The starting design is an antibody Fv that sits against a helical stretch of its target, the phosphate ABC transporter substrate-binding protein from Nitrosomonadales. Every structure and binding effect described here is a computational prediction, with no measurement behind it.

Target sequence: MMKLKLKLLSALLALVIGEAHAENVVVIGHAGLSKLNANTVQRIFTGKIIEIDGMHVTAVNHKAGALRDRFLQHYLNQKDDKYTAYWTVRRFIGKGIPPKELSSAAEVINFVQTTPGAIGYIDENELKPDLNVVSR

Starting design: VH: EVQLVQSGAEVKKPGASVKVSCKASGYNSTASLTHWVRQAPGQGLEWIGFILMAFNFATYARKFQGRVTMTADTSTSTVYMELSSLRSEDTAVYYCARLYLEGQGDDNYWGQGTLVTVSS VL: DVQVTQSPSSLSASVGDRVTITCRSSQSLLYSGGINLLSWYLHKPGKAPQLLIYEASNRASGVPDRFSGSGSGTDFTLTISSLQPEDFATYYCQQSLNGRITFGQGTKVEIK

This is the structural model for those sequences.
Amino acid sequence: MMKLKLKLLSALLALVIGEAHAENVVVIGHAGLSKLNANTVQRIFTGKIIEIDGMHVTAVNHKAGALRDRFLQHYLNQKDDKYTAYWTVRRFIGKGIPPKELSSAAEVINFVQTTPGAIGYIDENELKPDLNVVSR
Amino acid sequence: EVQLVQSGAEVKKPGASVKVSCKASGYNSTASLTHWVRQAPGQGLEWIGFILMAFNFATYARKFQGRVTMTADTSTSTVYMELSSLRSEDTAVYYCARLYLEGQGDDNYWGQGTLVTVSS
Amino acid sequence: DVQVTQSPSSLSASVGDRVTITCRSSQSLLYSGGINLLSWYLHKPGKAPQLLIYEASNRASGVPDRFSGSGSGTDFTLTISSLQPEDFATYYCQQSLNGRITFGQGTKVEIK
Repeated sequence: MMKLKLKLLSALLALVIGEAHAENVVVIGHAGLSKLNANTVQRIFTGKIIEIDGMHVTAVNHKAGALRDRFLQHYLNQKDDKYTAYWTVRRFIGKGIPPKELSSAAEVINFVQTTPGAIGYIDENELKPDLNVVSR
Repeated sequence: EVQLVQSGAEVKKPGASVKVSCKASGYNSTASLTHWVRQAPGQGLEWIGFILMAFNFATYARKFQGRVTMTADTSTSTVYMELSSLRSEDTAVYYCARLYLEGQGDDNYWGQGTLVTVSS
Repeated sequence: DVQVTQSPSSLSASVGDRVTITCRSSQSLLYSGGINLLSWYLHKPGKAPQLLIYEASNRASGVPDRFSGSGSGTDFTLTISSLQPEDFATYYCQQSLNGRITFGQGTKVEIK
């Protein structure tokens, strides 16, 4: 009786903590990709890093929306208009192609899990135990 | 409706400067390139440069390097092209334009043109 | 700097004629993905230029199918299959390699 009540209280505290993180963005990578600091994530998504430890990296974005806005704010300290403008110039001057855009967490997860060197982001609520989290 | 509206005609003396404005409406001009192109009487089209409004970032054709400055005001969706040390050869119609960009379809919109006349 | 040169500088033609204009680039305009960074414009006095062809061969929206573009690398062609009265104008090719634009000198198509 007493042990069950303690487990219920701990679950309630975990739920409160979970609500505080409900809008967090997590960066996921293909299996075997190492942990990345925030600066490295920023440089990957702006095309300044295309290789990690000899492996070509492939970034994917979500289409415009709230998750993408949170990612850009957290990792790039940029709004979507400025991120789009950045890639407009880089594409025009031949300095790279913007990351491919995907429409859902399921698409991002599938791409990341099936493509060596792939890196994407999802809402923390979409996180599963088999995903390789490379940055938080 | 997409529009690029330019400032009116200018008459200048050699050695002066001219500043032509281009106000964009009907699209997100902040994230777009705005090009400047001119045509002198009896001559072909000549590219001057572009500006990216979001960063006030500009690239100039080599011929105009050192004489041209492009700036932007994002609050009014307006870009400016200033040409200094004017010569009679700078007499032309000046256009601002949103030109084709790979991956963005066939977008192509031009301002109405601004005649700049440089005469003694 | 990438230069583009048109031929001829001018031509005289009649309504219904087939017109061919060439554009030669000093460097290959073939870019990533097999895309040629070459566009064609029509320009009439007192009007803004009008995009006809982008990526060497793609017709812009609203452009009649009598206009076609071809070529790759350094050699490009604009063809008007049957010239119409509204087609008497000056035509320009334009390259956009490496974030810099160059126009050809123009080809004036005049009524015979």

Residues are numbered sequentially along each chain. Heavy Asn28 hydrogen-bonds to target Asp81, and heavy Ala31 rests on target Thr84 and Ala85. From CDR-H2, heavy Leu52, Phe55 and Phe57 together cover target Lys82, Ala85 and Val89. Further along the helix, target Phe92 is surrounded by heavy Leu33, His35, Phe50 and Leu101 and light Gly99 and Ile101, while light Tyr31 meets target Gly94. Each variant is built on and compared with the parent sequence, meaning the best design so far.

With heavy Leu52 to Phe, light Ser96 to Arg and light Arg100 to Tyr in place, the binder is predicted to bind worse. In the parent sequence, heavy Leu52 lies on target Ala85 and Val89, and both light residues graze target Phe92. The variant cannot be placed reliably. Crowding by the larger side chains is plausible, but no single replacement can be blamed.

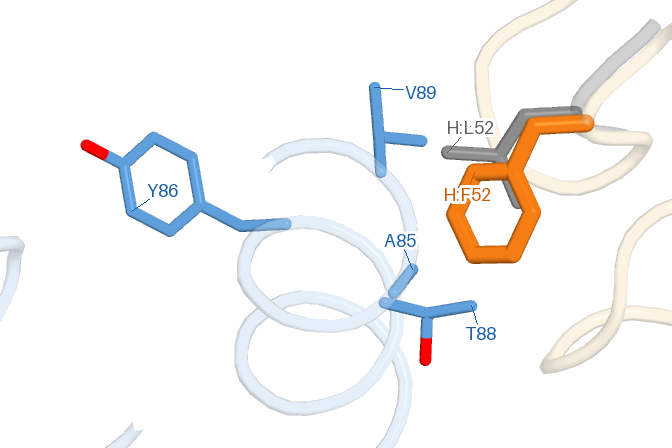
Heavy Leu52 to Phe, with the old side chain gray, the new one orange, and target Ala85, Tyr86, Thr88 and Val89 blue. Throughout, dashed lines are the polar contacts of just the one model drawn; the text goes by what most predictions agree on, which may be fewer bonds.

For heavy Leu33 to Tyr, heavy Leu101 to Phe and light Ser96 to Ala, the predicted outcome is a loss of affinity. Both leucines normally press against target Phe92, and heavy Leu33 also meets target Thr88. Two added rings may overfill this space, although the new contacts are uncertain and the light replacement could also be responsible.

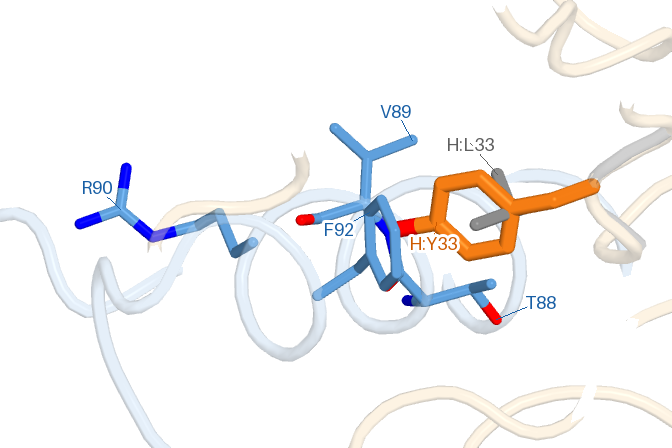
Heavy Leu33 to Tyr, near target Thr88, Val89, Arg90 and Phe92.

Modelling suggests that light Ser96 to Ala, on its own, hinders recognition of the target. The serine only brushes target Phe92, and the variant has no dependable structure, so contacts do not explain the loss. The missing hydroxyl may help shape CDR-L3.

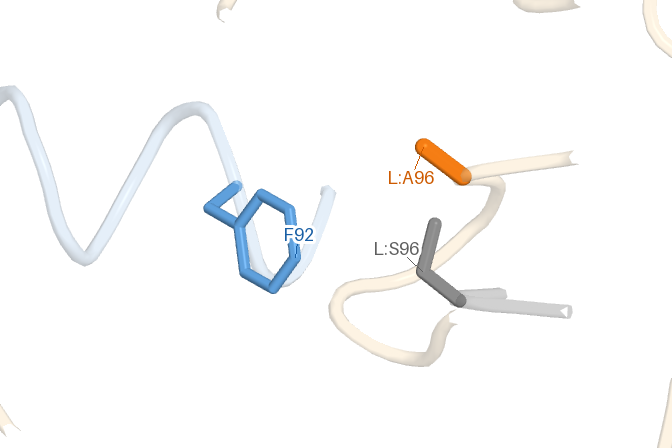
Light Ser96 to Ala, beside target Phe92.

With heavy Phe55 to Leu, the predicted grip is about as tight as before. The ring covers target Lys82 and Ala85, whereas leucine reaches only the alanine, and nearby heavy Leu52 picks up target Thr88. An aromatic ring appears unnecessary here, but the parent sequence stays as it is.

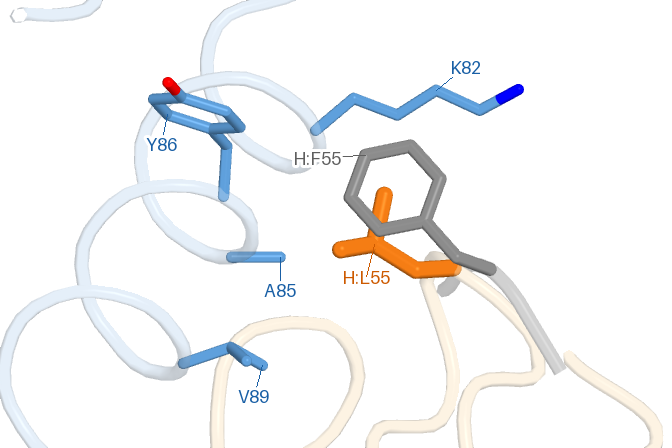
Heavy Phe55 to Leu, with target Lys82, Ala85, Tyr86 and Val89.

Against the parent sequence, heavy Phe57 to Leu is computed to bind more weakly. Phenylalanine leans on target Val89, and where the leucine would sit is unclear. At this position, a broad, flat ring may supply coverage that a shorter, branched side chain cannot.

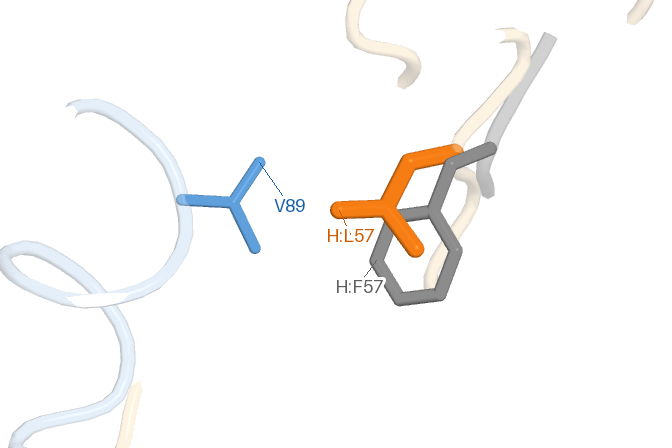
Heavy Phe57 to Leu, beside target Val89.

With light Gly99 to Ile in place, the binder is expected to bind worse. The glycine backbone hydrogen-bonds to the backbone of target Phe92, and no reliable arrangement emerges for isoleucine. Such a close approach probably depends on glycine's small size or its unusual freedom of backbone angles.

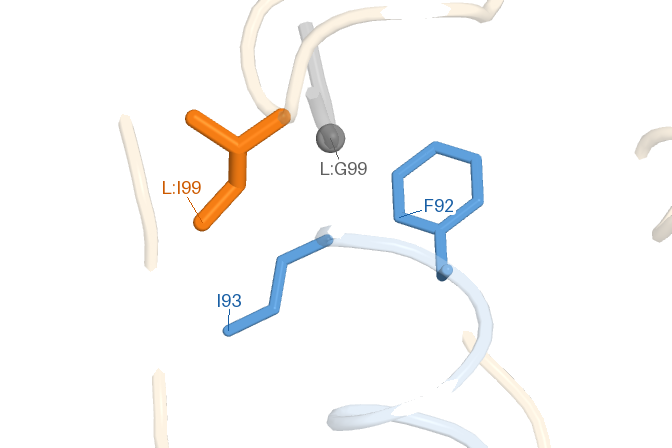
Light Gly99 to Ile, with target Phe92 and Ile93.

For heavy Leu33 to Pro, the prediction is reduced affinity. Leucine spans target Thr88 and Phe92, a helical turn apart. The variant's contacts are unresolved, but proline has less reach and lacks a backbone NH, so it may both thin the packing and distort CDR-H1.

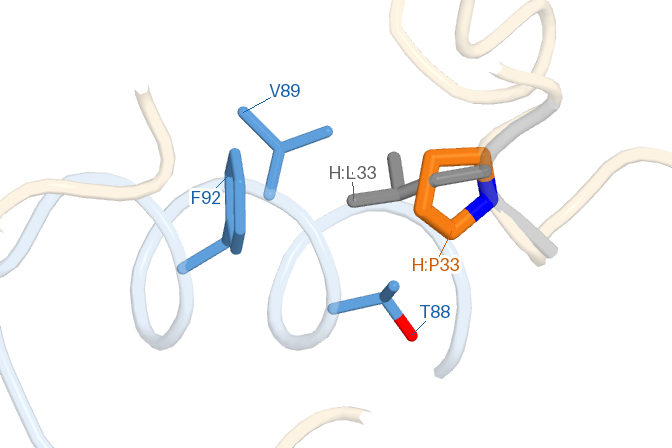
Heavy Leu33 to Pro, with target Thr88, Val89 and Phe92.

Modelling indicates that light Ser96 to Gly impairs recognition. The serine's glancing contact with target Phe92 again explains little, and the variant's placement is uncertain. Since alanine also falls short, the hydroxyl seems to matter, possibly within the antibody itself.

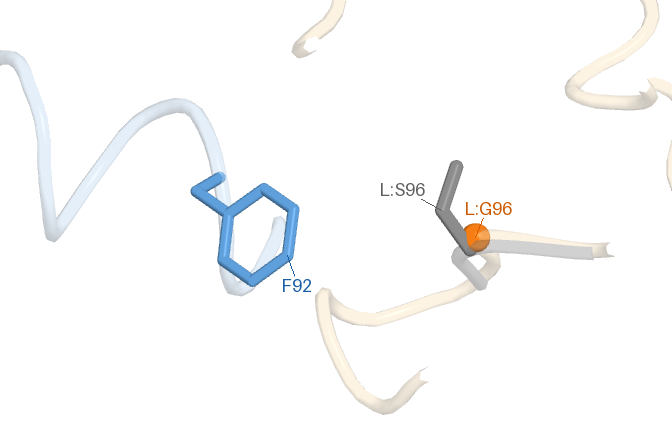
Light Ser96 to Gly, beside target Phe92.

Combining heavy Phe57 to Tyr, heavy Gln104 to Tyr and light Ser32 to Asp gives a looser predicted grip. Of the original residues, heavy Phe57 sits on target Val89, heavy Gln104 skims target Thr88 and Arg91, and light Ser32 just reaches target Ile97. No trustworthy complex emerges, and the effects of added polarity, bulk and charge cannot be separated.

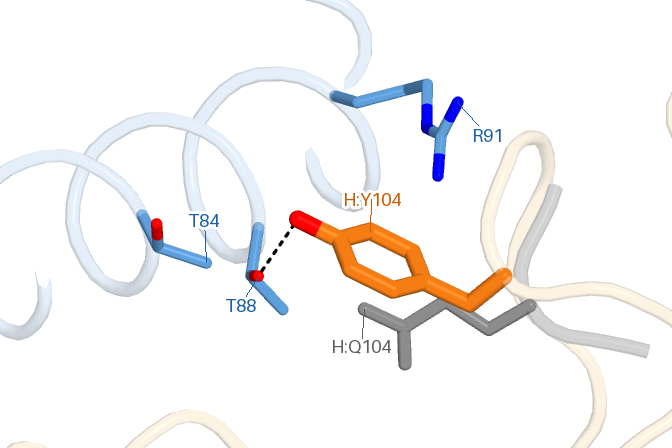
Heavy Gln104 to Tyr, with target Thr84, Thr88 and Arg91.

Compared with the parent sequence, still the starting design, heavy Phe50 to Tyr is predicted to bind more strongly. Both rings lie against target Phe92, so that contact does not account for the gain. Tyrosine keeps the aromatic packing while its hydroxyl may suit polar surroundings. This variant becomes the parent sequence.

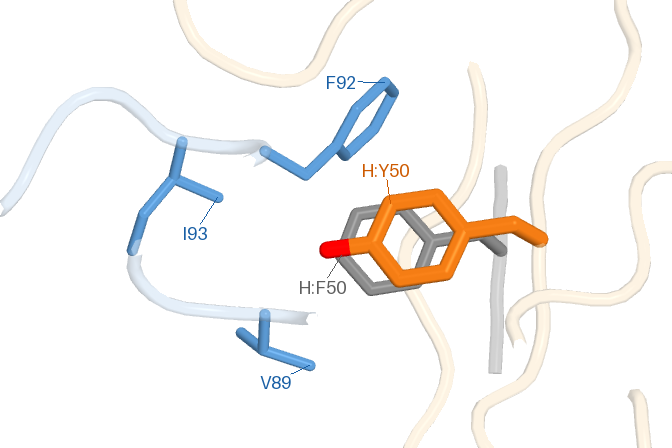
Heavy Phe50 to Tyr, with target Val89, Phe92 and Ile93.

With heavy Tyr50 to Phe, heavy Phe55 to Leu and heavy Leu101 to Gln in place, expected binding is about the same. Heavy Leu101 touches target Arg91 and Phe92 in the parent sequence. Glutamine keeps only the latter contact and adds a hydrogen bond to the backbone of target Thr88. Heavy Phe50 stays on target Phe92, heavy Leu55 gives up target Lys82, and heavy Leu52 gains target Thr88. Elsewhere, heavy Glu102 loses its backbone hydrogen bond to target Arg91, and light Tyr31 leaves target Gly94. Gains and losses may cancel, and the variant is not carried forward.

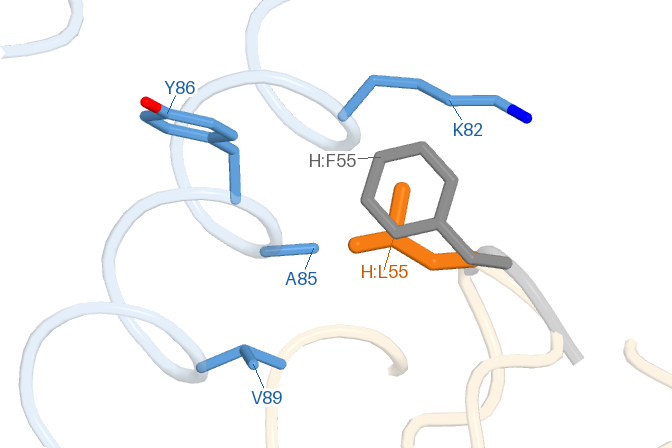
Heavy Phe55 to Leu, near target Lys82, Ala85, Tyr86 and Val89.

For heavy Ala31 to Ser, heavy Phe55 to Leu and heavy Leu101 to Gln, the predicted outcome is a gain of affinity. Serine retains alanine's packing against target Thr84 and Ala85 and its backbone hydrogen bond to target Thr88, and adds a bond to the backbone of target Asp81. Heavy Leu55 covers target Lys82 and Ala85, as phenylalanine does. Heavy Gln101 again trades contact with target Arg91 for a bond to the target Thr88 backbone, while staying on target Phe92. Adding hydrogen bonds with most packing intact plausibly helps. This variant differs from the previous one in both heavy Ser31 and heavy Tyr50, so the serine cannot take sole credit. All three replacements enter the parent sequence.

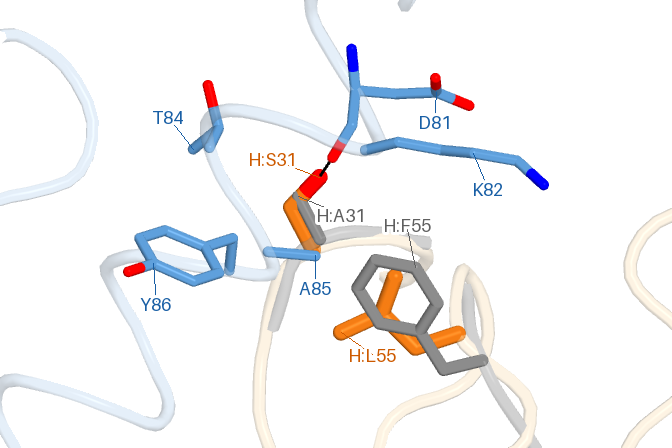
Heavy Ala31 to Ser and heavy Phe55 to Leu, with target Asp81, Lys82, Thr84, Ala85 and Tyr86.

Modelling suggests that heavy Leu33 to Gly severely hinders recognition. It removes the side chain that bridges target Thr88 and Phe92, and the binder no longer settles convincingly on the target. A gap in the nonpolar centre of the interface is the likely cause.

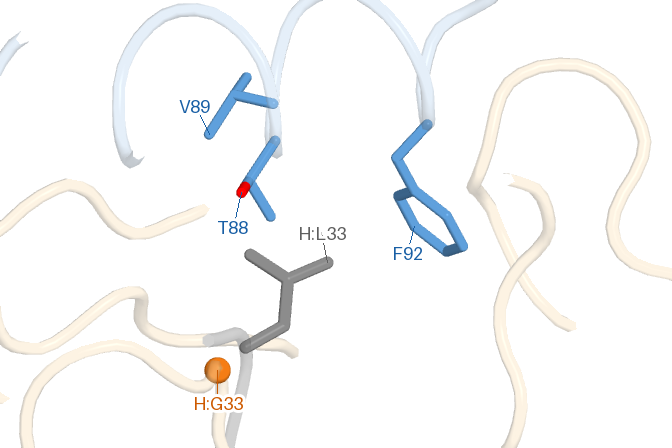
Heavy Leu33 to Gly, with target Thr88, Val89 and Phe92.

With heavy Leu52 to Gly, the computed grip is far looser than before. Leucine covers target Ala85 and Val89, and glycine has no side chain to do so. The resulting geometry is uncertain, but lost hydrophobic contact and a more flexible CDR-H2 could both contribute.

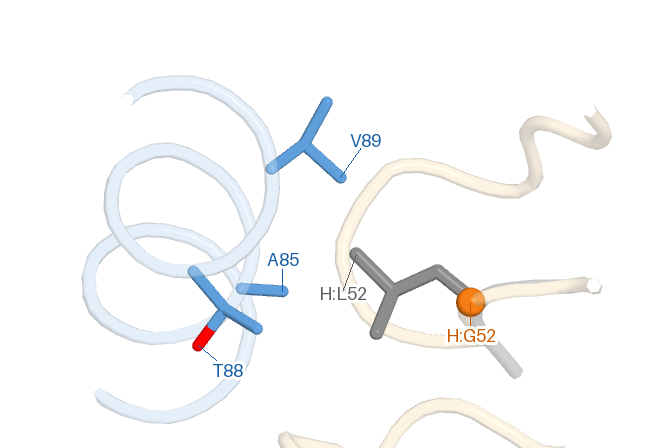
Heavy Leu52 to Gly, with target Ala85, Thr88 and Val89.

Against the parent sequence, heavy Leu52 to Val is predicted to bind far more strongly. Valine meets the same target residues, Ala85 and Val89, so the difference presumably lies in fit. Its compact, beta-branched side chain may let the loop sit closer while preserving the nonpolar contact that glycine lacks. The replacement is kept.

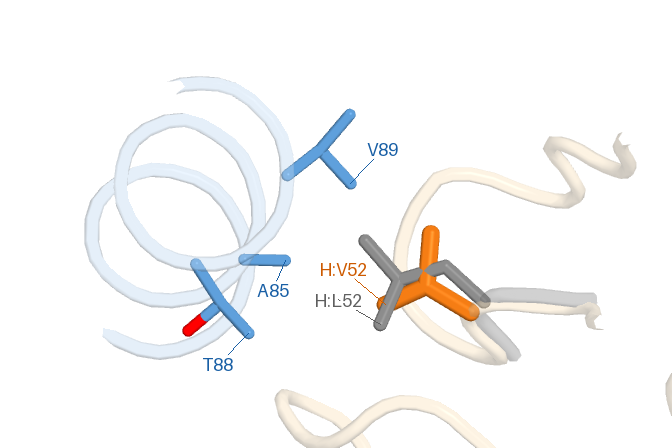
Heavy Leu52 to Val, with target Ala85, Thr88 and Val89.

This variant is the best overall, with far better predicted binding than the start. Its replacements are all in the heavy chain: Ala31 to Ser, Phe50 to Tyr, Leu52 to Val, Phe55 to Leu and Leu101 to Gln. Its interface is modelled with confidence, and also shows heavy Ala54 against target Asp81 and Lys82, light Ser96 against target Phe92, and a salt bridge from heavy Glu102 to target Arg91.

Final design: VH: EVQLVQSGAEVKKPGASVKVSCKASGYNSTSSLTHWVRQAPGQGLEWIGYIVMALNFATYARKFQGRVTMTADTSTSTVYMELSSLRSEDTAVYYCARLYQEGQGDDNYWGQGTLVTVSS VL: DVQVTQSPSSLSASVGDRVTITCRSSQSLLYSGGINLLSWYLHKPGKAPQLLIYEASNRASGVPDRFSGSGSGTDFTLTISSLQPEDFATYYCQQSLNGRITFGQGTKVEIK

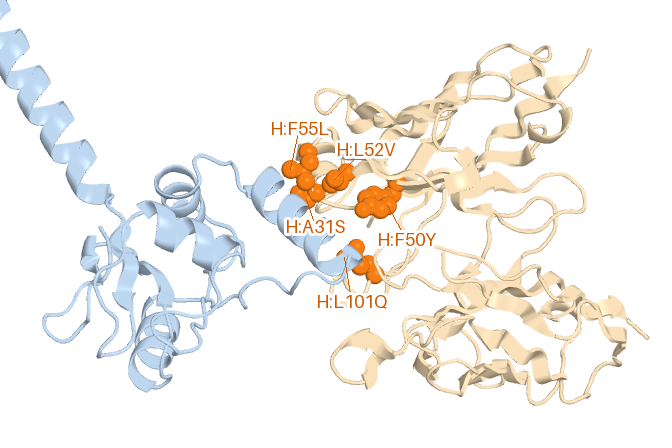
The final complex, with the target pale blue, the binder pale orange and side chains that differ from the start as orange spheres.

The predictions favor a binder that encloses target Phe92, using leucine at heavy 33 and tyrosine at heavy 50 alongside heavy His35 and light Ile101, with serine at light 96 and glycine at light 99. Over target Ala85 and Val89, they favor compact valine at heavy 52 and phenylalanine at heavy 57, while heavy 55 accepts leucine or phenylalanine. Serine at heavy 31 and glutamine at heavy 101, favored as part of a combination, supply hydrogen bonds to the helix backbone. The predictions argue against stripping the side chain from heavy 33 or 52, proline at heavy 33, leucine at heavy 57, losing the hydroxyl at light 96 and adding bulk at light 99. Aromatic rings at heavy 33, 52 and 101 also look unpromising, although that evidence comes only from combined replacements.